# Side-chain chemistry at a minibinder interface with thiamine pyrophosphokinase

A surface that mixes nonpolar patches with charged side chains poses a chemical problem: a binder must cover the former without stripping water from the latter and leaving them unpaired. The site studied here, on thiamine pyrophosphokinase from Bacteroidota, was such a surface. All structures and changes in binding described below were computed rather than measured.

Target sequence: MSLEGFNQENLGQLLEWSPTILVNEDVYETADSLGIKIDGIISSQVSVSMPLQPGTFVIHTENAPLEDALKYLAGEQYHSVNIITTSFHIKDYALFADHINLVILTPDKRIFPVKSGFSKWKVANEHIEILSEIRNIHSQGLAKETDHIYRTEKEGFYTLSFDQPFIFIAEDL

Starting sequence of the 64-residue minibinder: MITPEELAKMTPSDALRLVRDGYEVIYPSGLFEVRLRPRDRPRPEFEIFYDRNGRVRDFNIIDL

The predicted pose of the binder on its target:
């Protein structure tokens, strides 16, 4: 992950507006080496085998589902959580889609849940991938490339409508 | 009132000017993201996403 192109003024301001950042244990060292402030680590083990940044808390998924930790964070005051991981599994997050602004960051994708009628302004020639099962998906402002891949043809608002309560979509980083 | 055209061109420095001019940041925001709302009312909220060059890549307007 690179911050190229942010001048010193912009970078300082953006760093003040950081999200709550959780990382899977197996990407912790990589994220730490990039200088990312890590608020929490997600571990399936009883103990974490490496030194952590000061103030980093641990979520032990062996003892409780990840969703319980996310419910606690949402209840504390914050509705925006970023999770850095190498893989995304919808089942891990499906119960939270209505409760927090959830963003999952993999090496190449930003993944988030949306409700039917979702609309967003986007620059031209960007891809949108639908990760959920497709049920009566309709779009405006997008060209369909495959059943699961859409693209913005020109800058402007796109809209997605579908029958599910929500779906997960991915956009390129 | 901020228009979609203004949001499409809103640099991080422009967002800071809004914070001085009656908006507040809704913390925490996502990586490369700024989320704003007026200090005196809950809506509209603006989510602005930046590319690596500090240019707007996408945005949401959240209104009641």
């Amino acid at each position: 992950m690179s911050l190229e192109g942010f001048n010193q003024e912009n970078l300082g301001q953006l760093l003040e507006w950081s999200p709550t950042i959780l990382v899977n244990e197996d990407v912790y060292e990589t994220a730490d080496s990039l200088g990312i402030k890590i608020d929490g680590i997600i571990s399936s083990q009883v103990s974490v085998s490496m030194p952590l940044q000061p103030g980093t808390f641990v979520i032990h998924t062996e003892n409780a589902p990840l969703e319980d930790a996310l419910k606690y964070l949402a209840g504390e005051q914050y509705h925006s959580v970023n999770i850095i991981t190498t893989s995304f599994h919808i089942k891990d997050y499906a119960l939270f889609a209505d409760h927090i602004n959830l963003v999952i960051l993999t090496p190449d994708k930003r993944i988030f849940p949306v409700k039917s009628g979702f609309s967003k302004w986007k620059v031209a020639n960007e891809h949108i991938e639908i990760l959920s099962e497709i049920r009566n998906i309709h779009s405006q402002g997008l060209a369909k490339e495959t059943d699961h891949i859409y693209r913005t043809e020109k800058e402007g608002f796109y809209t997605l409508s579908f029958d599910q309560p929500f779906i997960f979509i991915a956009e390129d980083l | 009132m901020i228009t979609p055209e203004e949001l499409a061109k809103m640099t991080p420095s422009d967002a800071l000017r809004l914070v001085r001019d009656g908006y507040e940041v809704i913390y925490p925001s996502g990586l490369f993201e700024v989320r704003l709302r007026p200090r005196d009312r809950p809506r509209p909220e603006f989510e602005i996403f930046y590319d690596r060059n500090g240019r707007v890549r996408d945005f949401n307007i959240i209104d009641l």

In the starting model, the binder's fourth strand formed backbone hydrogen bonds with target Trp121 and Val123, while its second helix lay against target Asn10 and Gln13. Each variant was built on, and compared with, the best design up to that point, called the baseline. Changes were carried forward only where stated.

## 1. Asn60Gln

Asn60Gln gave a better predicted binder and became the baseline. In the binder's fourth strand, asparagine had rested against target Lys120, whereas glutamine met target Phe118. The extra methylene probably helped the side chain reach the aromatic ring while remaining polar.

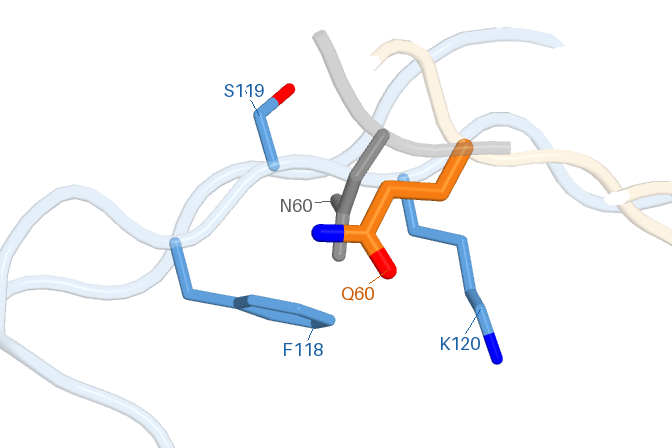
Asn60Gln, with the old side chain in gray, the new in orange, and target Phe118, Ser119 and Lys120 in blue. Each close-up shows one of several predicted models, with close polar atoms joined by dashes; the discussion ignores those that don't recur across predictions.

## 2. Arg52Met

The loop change Arg52Met produced a poorer predicted binder. Arginine had grazed target Met1, and methionine made similarly faint contact with target Ser2, Leu3 and Phe6. These contacts explained little, although the lost charge may have mattered.

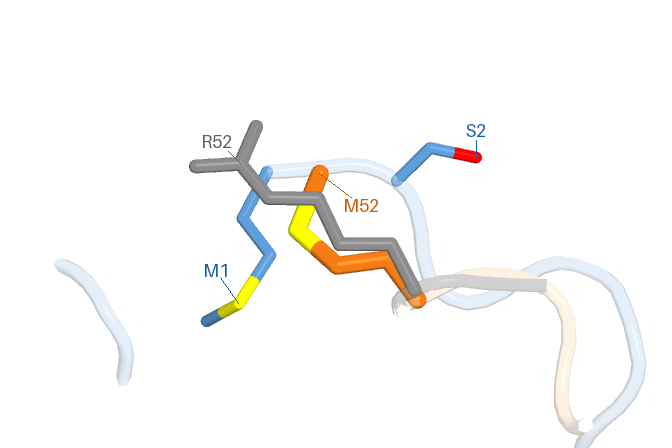
Arg52Met near target Met1 and Ser2, with the old binder superimposed on the new pose.

## 3. Tyr27Phe+Phe59Trp

With Tyr27Phe+Phe59Trp, the design was a far poorer predicted binder and could not be placed reliably. Binder Tyr27 had lacked a stable partner, but Phe59 had paired its backbone with target Trp121 and nestled against that residue and Phe157. An indole may have been too large there, though neither change was tested alone.

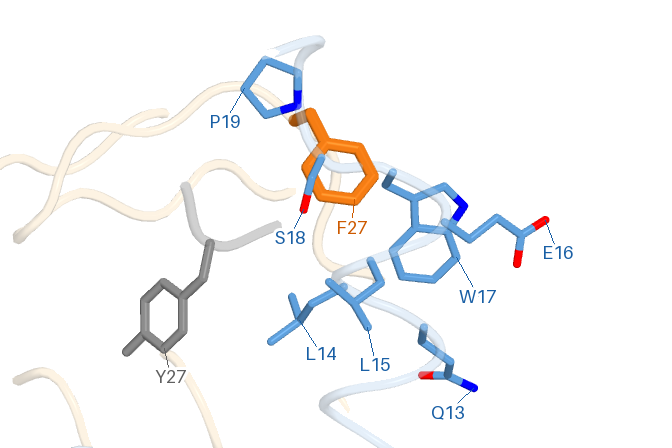
Tyr27Phe, overlaid on the earlier pose, near target Trp17, Ser18 and Pro19.

## 4. Tyr27Pro+Pro44Ile

Tyr27Pro+Pro44Ile yielded a far better predicted binder, and both changes were kept. Neither loop position 27 nor third-strand position 44 held a lasting target contact, before or after. Instead the binder shifted: its Pro12 met target Leu14, its Ser13 hydrogen-bonded to target Gln13, and its Ser29 backbone to target Asn82. Because proline restricts backbone geometry, either change might have acted by reshaping the binder.

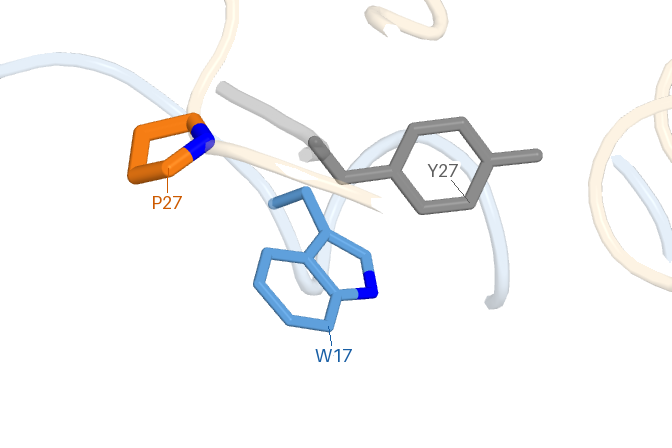
Tyr27Pro beside target Trp17, with the old binder superimposed on the new pose.

## 5. Val56Asn

Val56Asn made the design a far poorer predicted binder. The loop valine had brushed target Trp121 and Val123, whereas asparagine found no regular partner. Binder Phe49 gained contact with target Lys120, but Pro4 and Arg57 no longer packed against target Phe157 and Leu173, respectively. A nonpolar residue here may have helped seat the neighbouring strand.

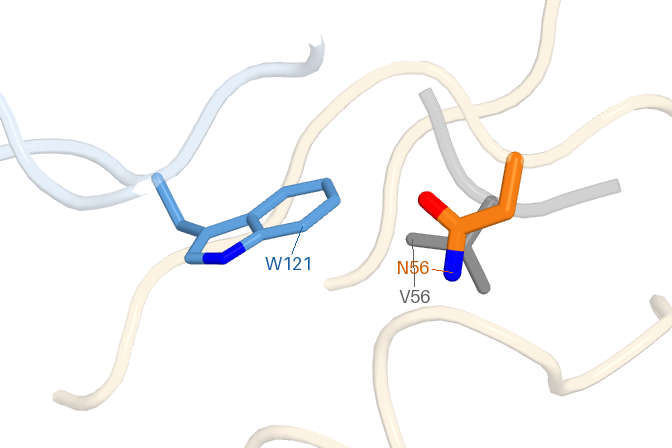
Val56Asn beside target Trp121.

## 6. Glu33Tyr+Phe49Tyr

A far poorer predicted binder resulted from Glu33Tyr+Phe49Tyr. Second-strand position 33 lost its salt bridge to target Arg110, while either ring at third-strand position 49 leaned on that arginine. The binder moved, exchanging the contacts gained in variant 4 for loop contacts with target Trp17 and Pro19. The lost charge pair was a possible cause, but was not isolated.

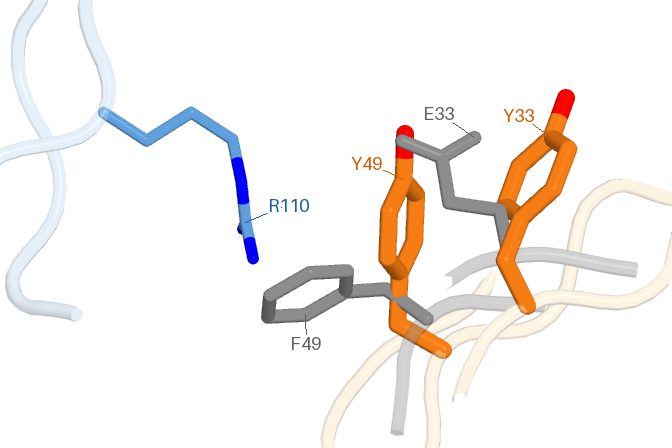
Glu33Tyr+Phe49Tyr around target Arg110.

## 7. Pro28Phe+Tyr50Asp

Pro28Phe+Tyr50Asp was a much poorer predicted binder, with no dependable placement. In the baseline, the binder's loop Pro28 had lain against target Trp17 and its third-strand Tyr50 against target Leu14. Loosening the loop or bringing a carboxylate beside leucine could each have been costly.

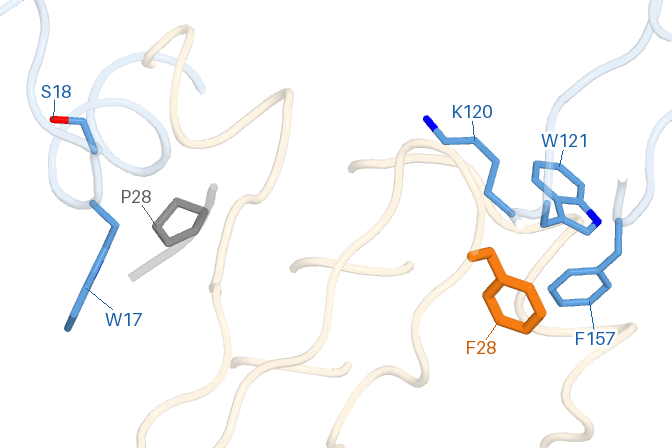
Pro28Phe, overlaid on the earlier pose, near target Trp17, Ser18 and Trp121.

## 8. Arg52Pro+Arg57Leu

Combining Arg52Pro+Arg57Leu gave a far poorer predicted binder whose position was uncertain. Binder Arg52 had rested on target Gly5 and Phe6. Fourth-strand Arg57 had formed a salt bridge with target Glu126 and hydrogen bonds to the backbone of target Asp172 and Leu173. A leucine side chain offered no such polar chemistry, though the proline may also have contributed.

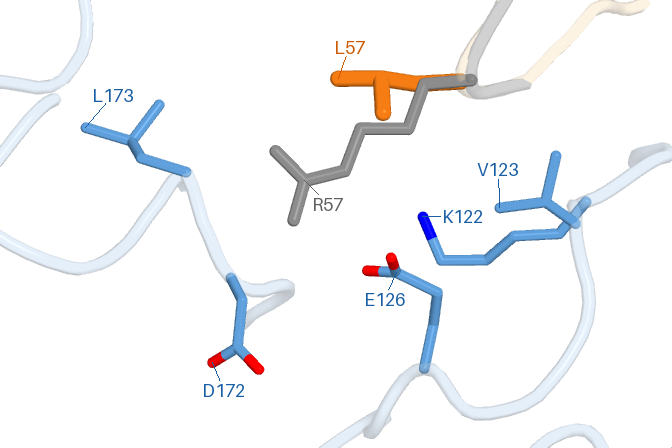
Arg57Leu, overlaid on the earlier pose, among target Glu126, Asp172 and Leu173.

## 9. Arg52Asn

Arg52Asn was a far poorer predicted binder, and no convincing complex emerged. Asparagine, shorter than arginine and uncharged, perhaps could not maintain the contact with target Gly5 and Phe6. Polarity alone appeared insufficient.

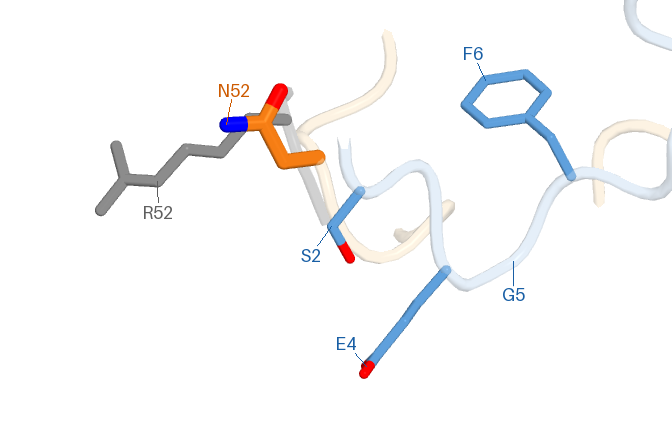
Arg52Asn with target Ser2, Glu4, Gly5 and Phe6.

## 10. Pro12Leu+Gly30Leu

Pro12Leu+Gly30Leu left the design a poorer predicted binder. In the second helix, Leu12 touched target Gln13 as well as Leu14. Loop Leu30 reached target Val103, whereas glycine had only skimmed target Pro19 and Asn82. However, binder Ser13 lost its hydrogen bond, and Phe32 and Tyr50 left target Leu11 and Leu14, suggesting that added bulk disturbed the surrounding fit.

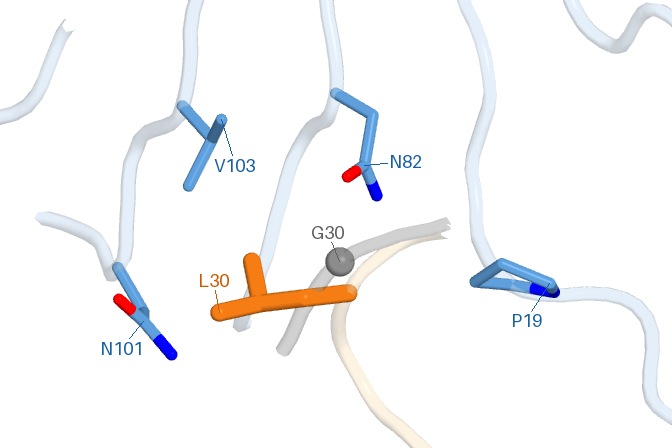
Gly30Leu among target Pro19, Asn82, Asn101 and Val103.

## 11. Glu33Val

The single change Glu33Val gave a poorer predicted binder. Valine gave up the salt bridge to target Arg110 for a glancing contact with target Leu14. Binder Pro12 also moved from target Leu14 to Phe6, and binder Ser13 and Leu31 lost hydrogen bonds. Glutamate may have helped hold this arrangement together.

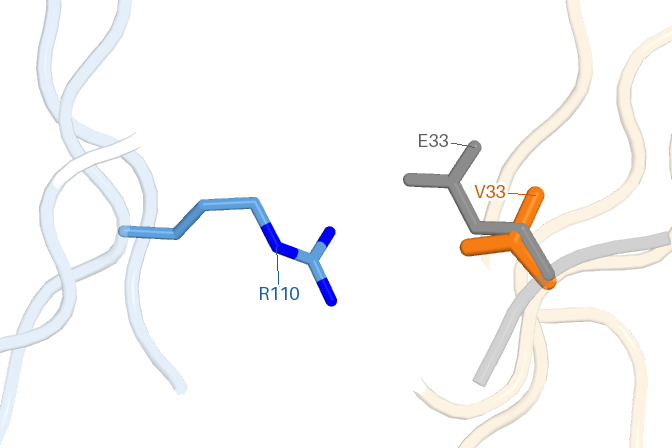
Glu33Val beside target Arg110.

## 12. Arg52Ile

With Arg52Ile, the design became a much poorer predicted binder, lacking a trustworthy pose. A branched hydrocarbon apparently could not replace arginine against target Gly5 and Phe6. Methionine's milder penalty, albeit on an earlier baseline, suggested that length and flexibility counted.

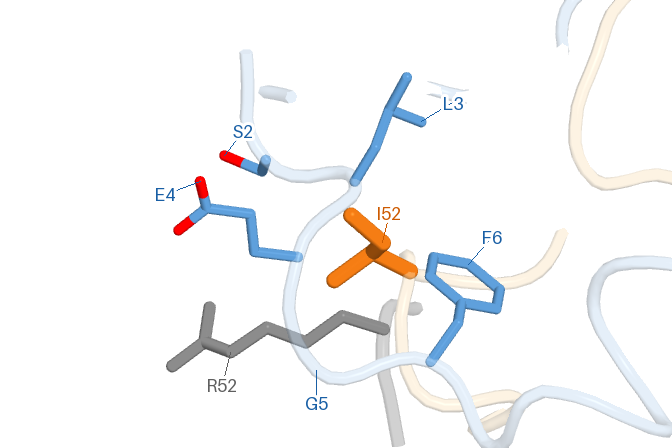
Arg52Ile, overlaid on the earlier pose, along target Ser2 to Phe6.

## 13. Ser13Phe+Glu33Asp

Ser13Phe+Glu33Asp was a poorer predicted binder. In the second helix, phenylalanine replaced a hydrogen bond to target Gln13 with marginal contact at target Asn10. Aspartate retained the charge at position 33 but lost the salt bridge to target Arg110, presumably through shorter reach. The two effects could not be separated.

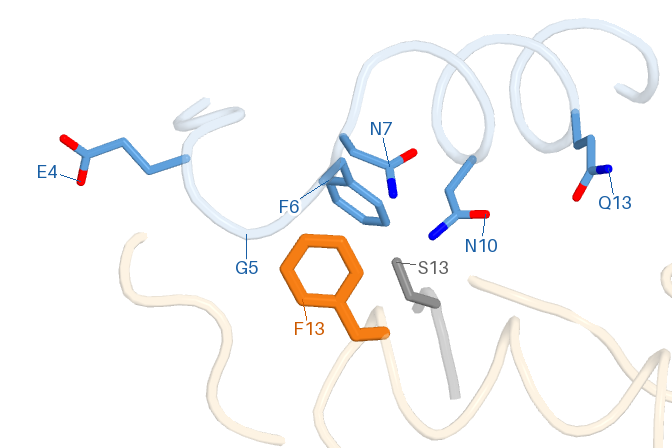
Ser13Phe near target Phe6, Asn10 and Gln13.

## 14. Phe49Arg

Phe49Arg produced a better predicted binder and entered the baseline. Like phenylalanine, arginine lay against target Arg110, but it added a salt bridge to target Glu171. That pairing seemingly outweighed repulsion from target Arg110 and Lys122. Elsewhere, binder Phe32 traded target Leu11 for Met1, and binder Arg57 stopped packing against target Leu173.

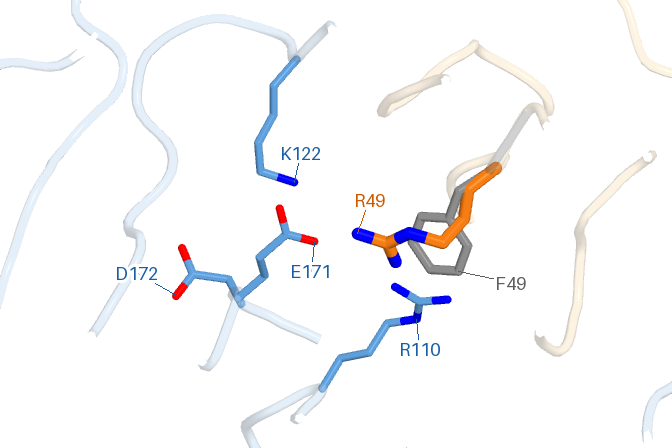
Phe49Arg among target Arg110, Lys122, Glu171 and Asp172.

## 15. Ile26Leu+Leu31Val

A poorer predicted binder came from Ile26Leu+Leu31Val. First-strand position 26 lost its light touch on target Trp17, and loop position 31 its packing against target Ile21 and Leu105. Binder Pro12 and Val25 also lost contacts. Valine may have been too short for this nonpolar patch, although the accompanying change prevented firm attribution.

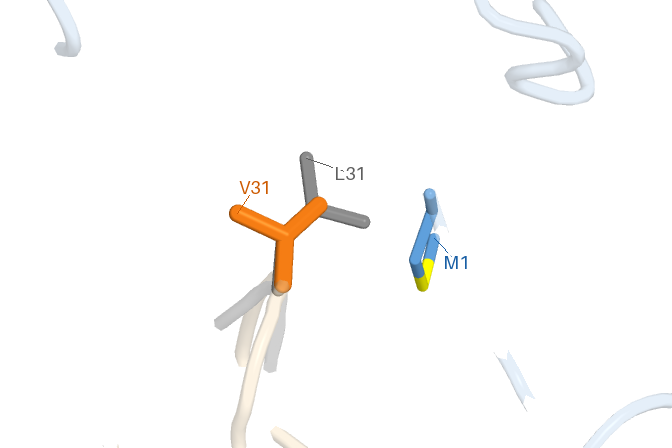
Leu31Val near target Met1, with the old binder superimposed on the new pose.

## 16. Ser13Glu+Arg52Asp

Ser13Glu+Arg52Asp made a far poorer predicted binder. Binder Ser13 had grazed target Asn10, and Arg52 the target's N-terminal loop, including Glu4; neither acid kept a consistent contact. The binder shifted, gaining backbone hydrogen bonds through Gly30 but losing that of Ser29, along with Leu31's contact with target Ile21. Repulsion between binder Asp52 and target Glu4 was one possible cause.

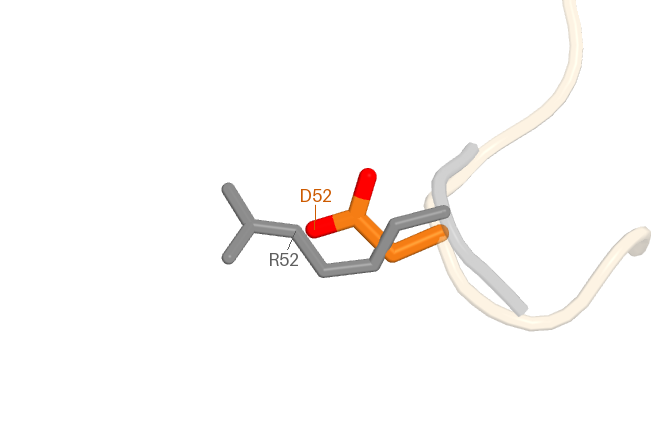
Arg52Asp, with the old binder superimposed on the new pose and no target residue near enough to draw.

## 17. Leu31Val+Phe59Asp

Leu31Val+Phe59Asp was a far poorer predicted binder, and its placement remained unresolved. It shortened the side chain facing target Ile21 and Leu105 and put a charge in place of the ring against target Trp121 and Phe157. The penalty exceeded that of variant 15, which shared Leu31Val, hinting that the ring mattered.

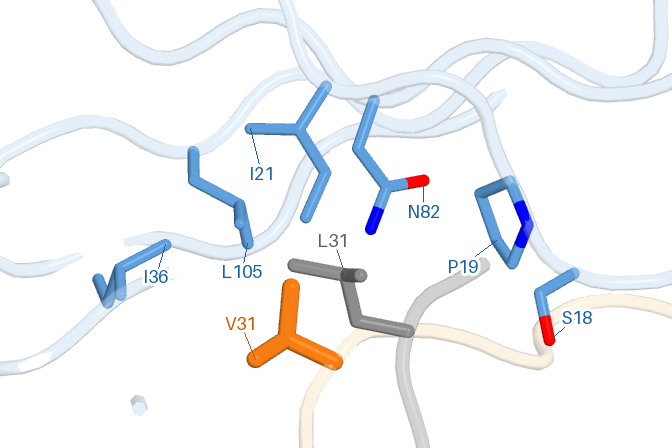
Leu31Val with target Ile21, Ile36, Asn82 and Leu105.

## 18. Ser13Glu

Ser13Glu alone gave a comparable predicted binder and was not retained. Serine had scarcely met target Asn10; glutamate approached the like-charged target Glu9 without evident cost, while binder Pro12 gained contact with target Asn10. This tolerance pointed to Arg52Asp as the main liability in variant 16.

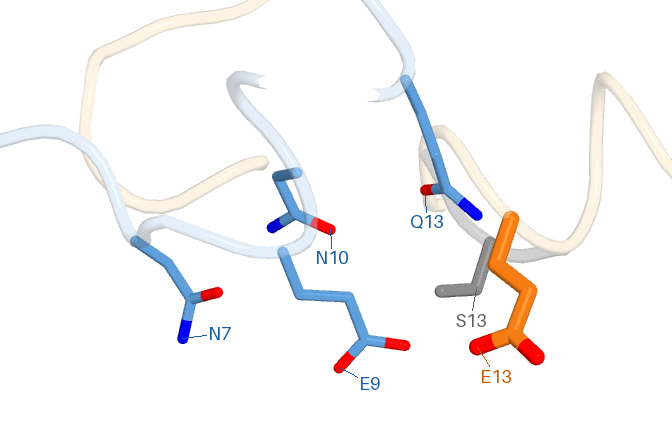
Ser13Glu near target Asn7, Glu9, Asn10 and Gln13.

## 19. Asp58Ser

Asp58Ser left predicted binding essentially unchanged, so the baseline stood. In the fourth strand, serine still lay against target Lys120 and Lys122, but lacked aspartate's salt bridges to them. Relief of repulsion from target Glu171, and a new hydrogen bond from binder Gln60 to the target Ser119 backbone, may have compensated. Binder Glu33 also lost its salt bridge, suggesting that this pairing was not indispensable.

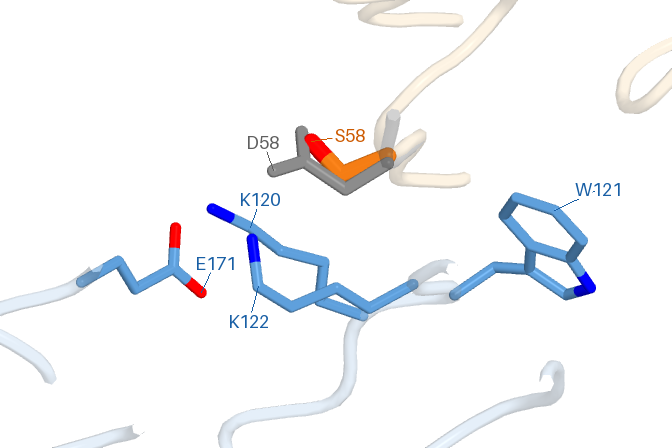
Asp58Ser among target Lys120, Trp121, Lys122 and Glu171.

## The resulting design and what the predictions favored

The best design carried Tyr27Pro+Pro44Ile+Phe49Arg+Asn60Gln. It was a far better predicted binder than the start, with a confidently modelled interface.

Final sequence: MITPEELAKMTPSDALRLVRDGYEVIPPSGLFEVRLRPRDRPRIEFEIRYDRNGRVRDFQIIDL

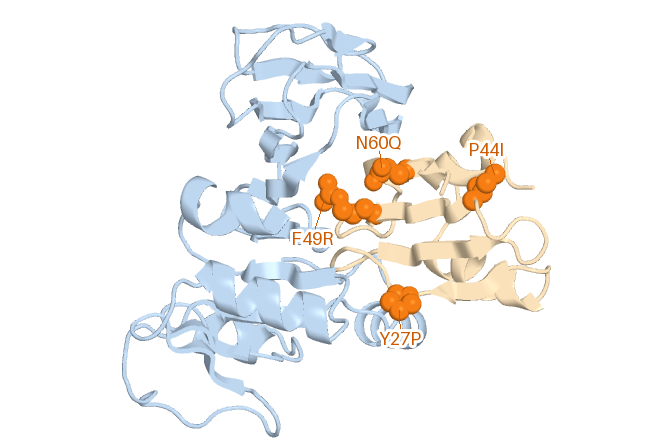
The final complex, with the target pale blue, the binder pale orange and side chains differing from the start as orange spheres.

The predictions favored a binder whose fourth strand paired with the target backbone at Trp121 and Val123. Along that strand, they favored arginine at 57 for target Glu126 and the C-terminal backbone, phenylalanine at 59 for target Trp121 and Phe157, and glutamine at 60 for target Phe118. Nonpolar loop residues also suited the site: valine at 56, and leucine at 31 against target Ile21 and Leu105. The evidence for positions 31, 57 and 59 came only from paired changes, as did the large gain from binder Pro27 with Ile44, which probably acted through shape.

Long charged side chains were preferred at binder positions 33, 49 and 52: glutamate facing target Arg110, arginine facing target Glu171, and arginine beside the target's N-terminal loop. Binder position 13 tolerated glutamate, and position 58 serine. The predictions argued against replacing binder Arg52 or Glu33, putting asparagine at 56, and adding bulk at 12 and 30 together. They also cautioned against treating light contact as freedom to substitute, since single changes at binder positions 52 and 56 caused large predicted losses.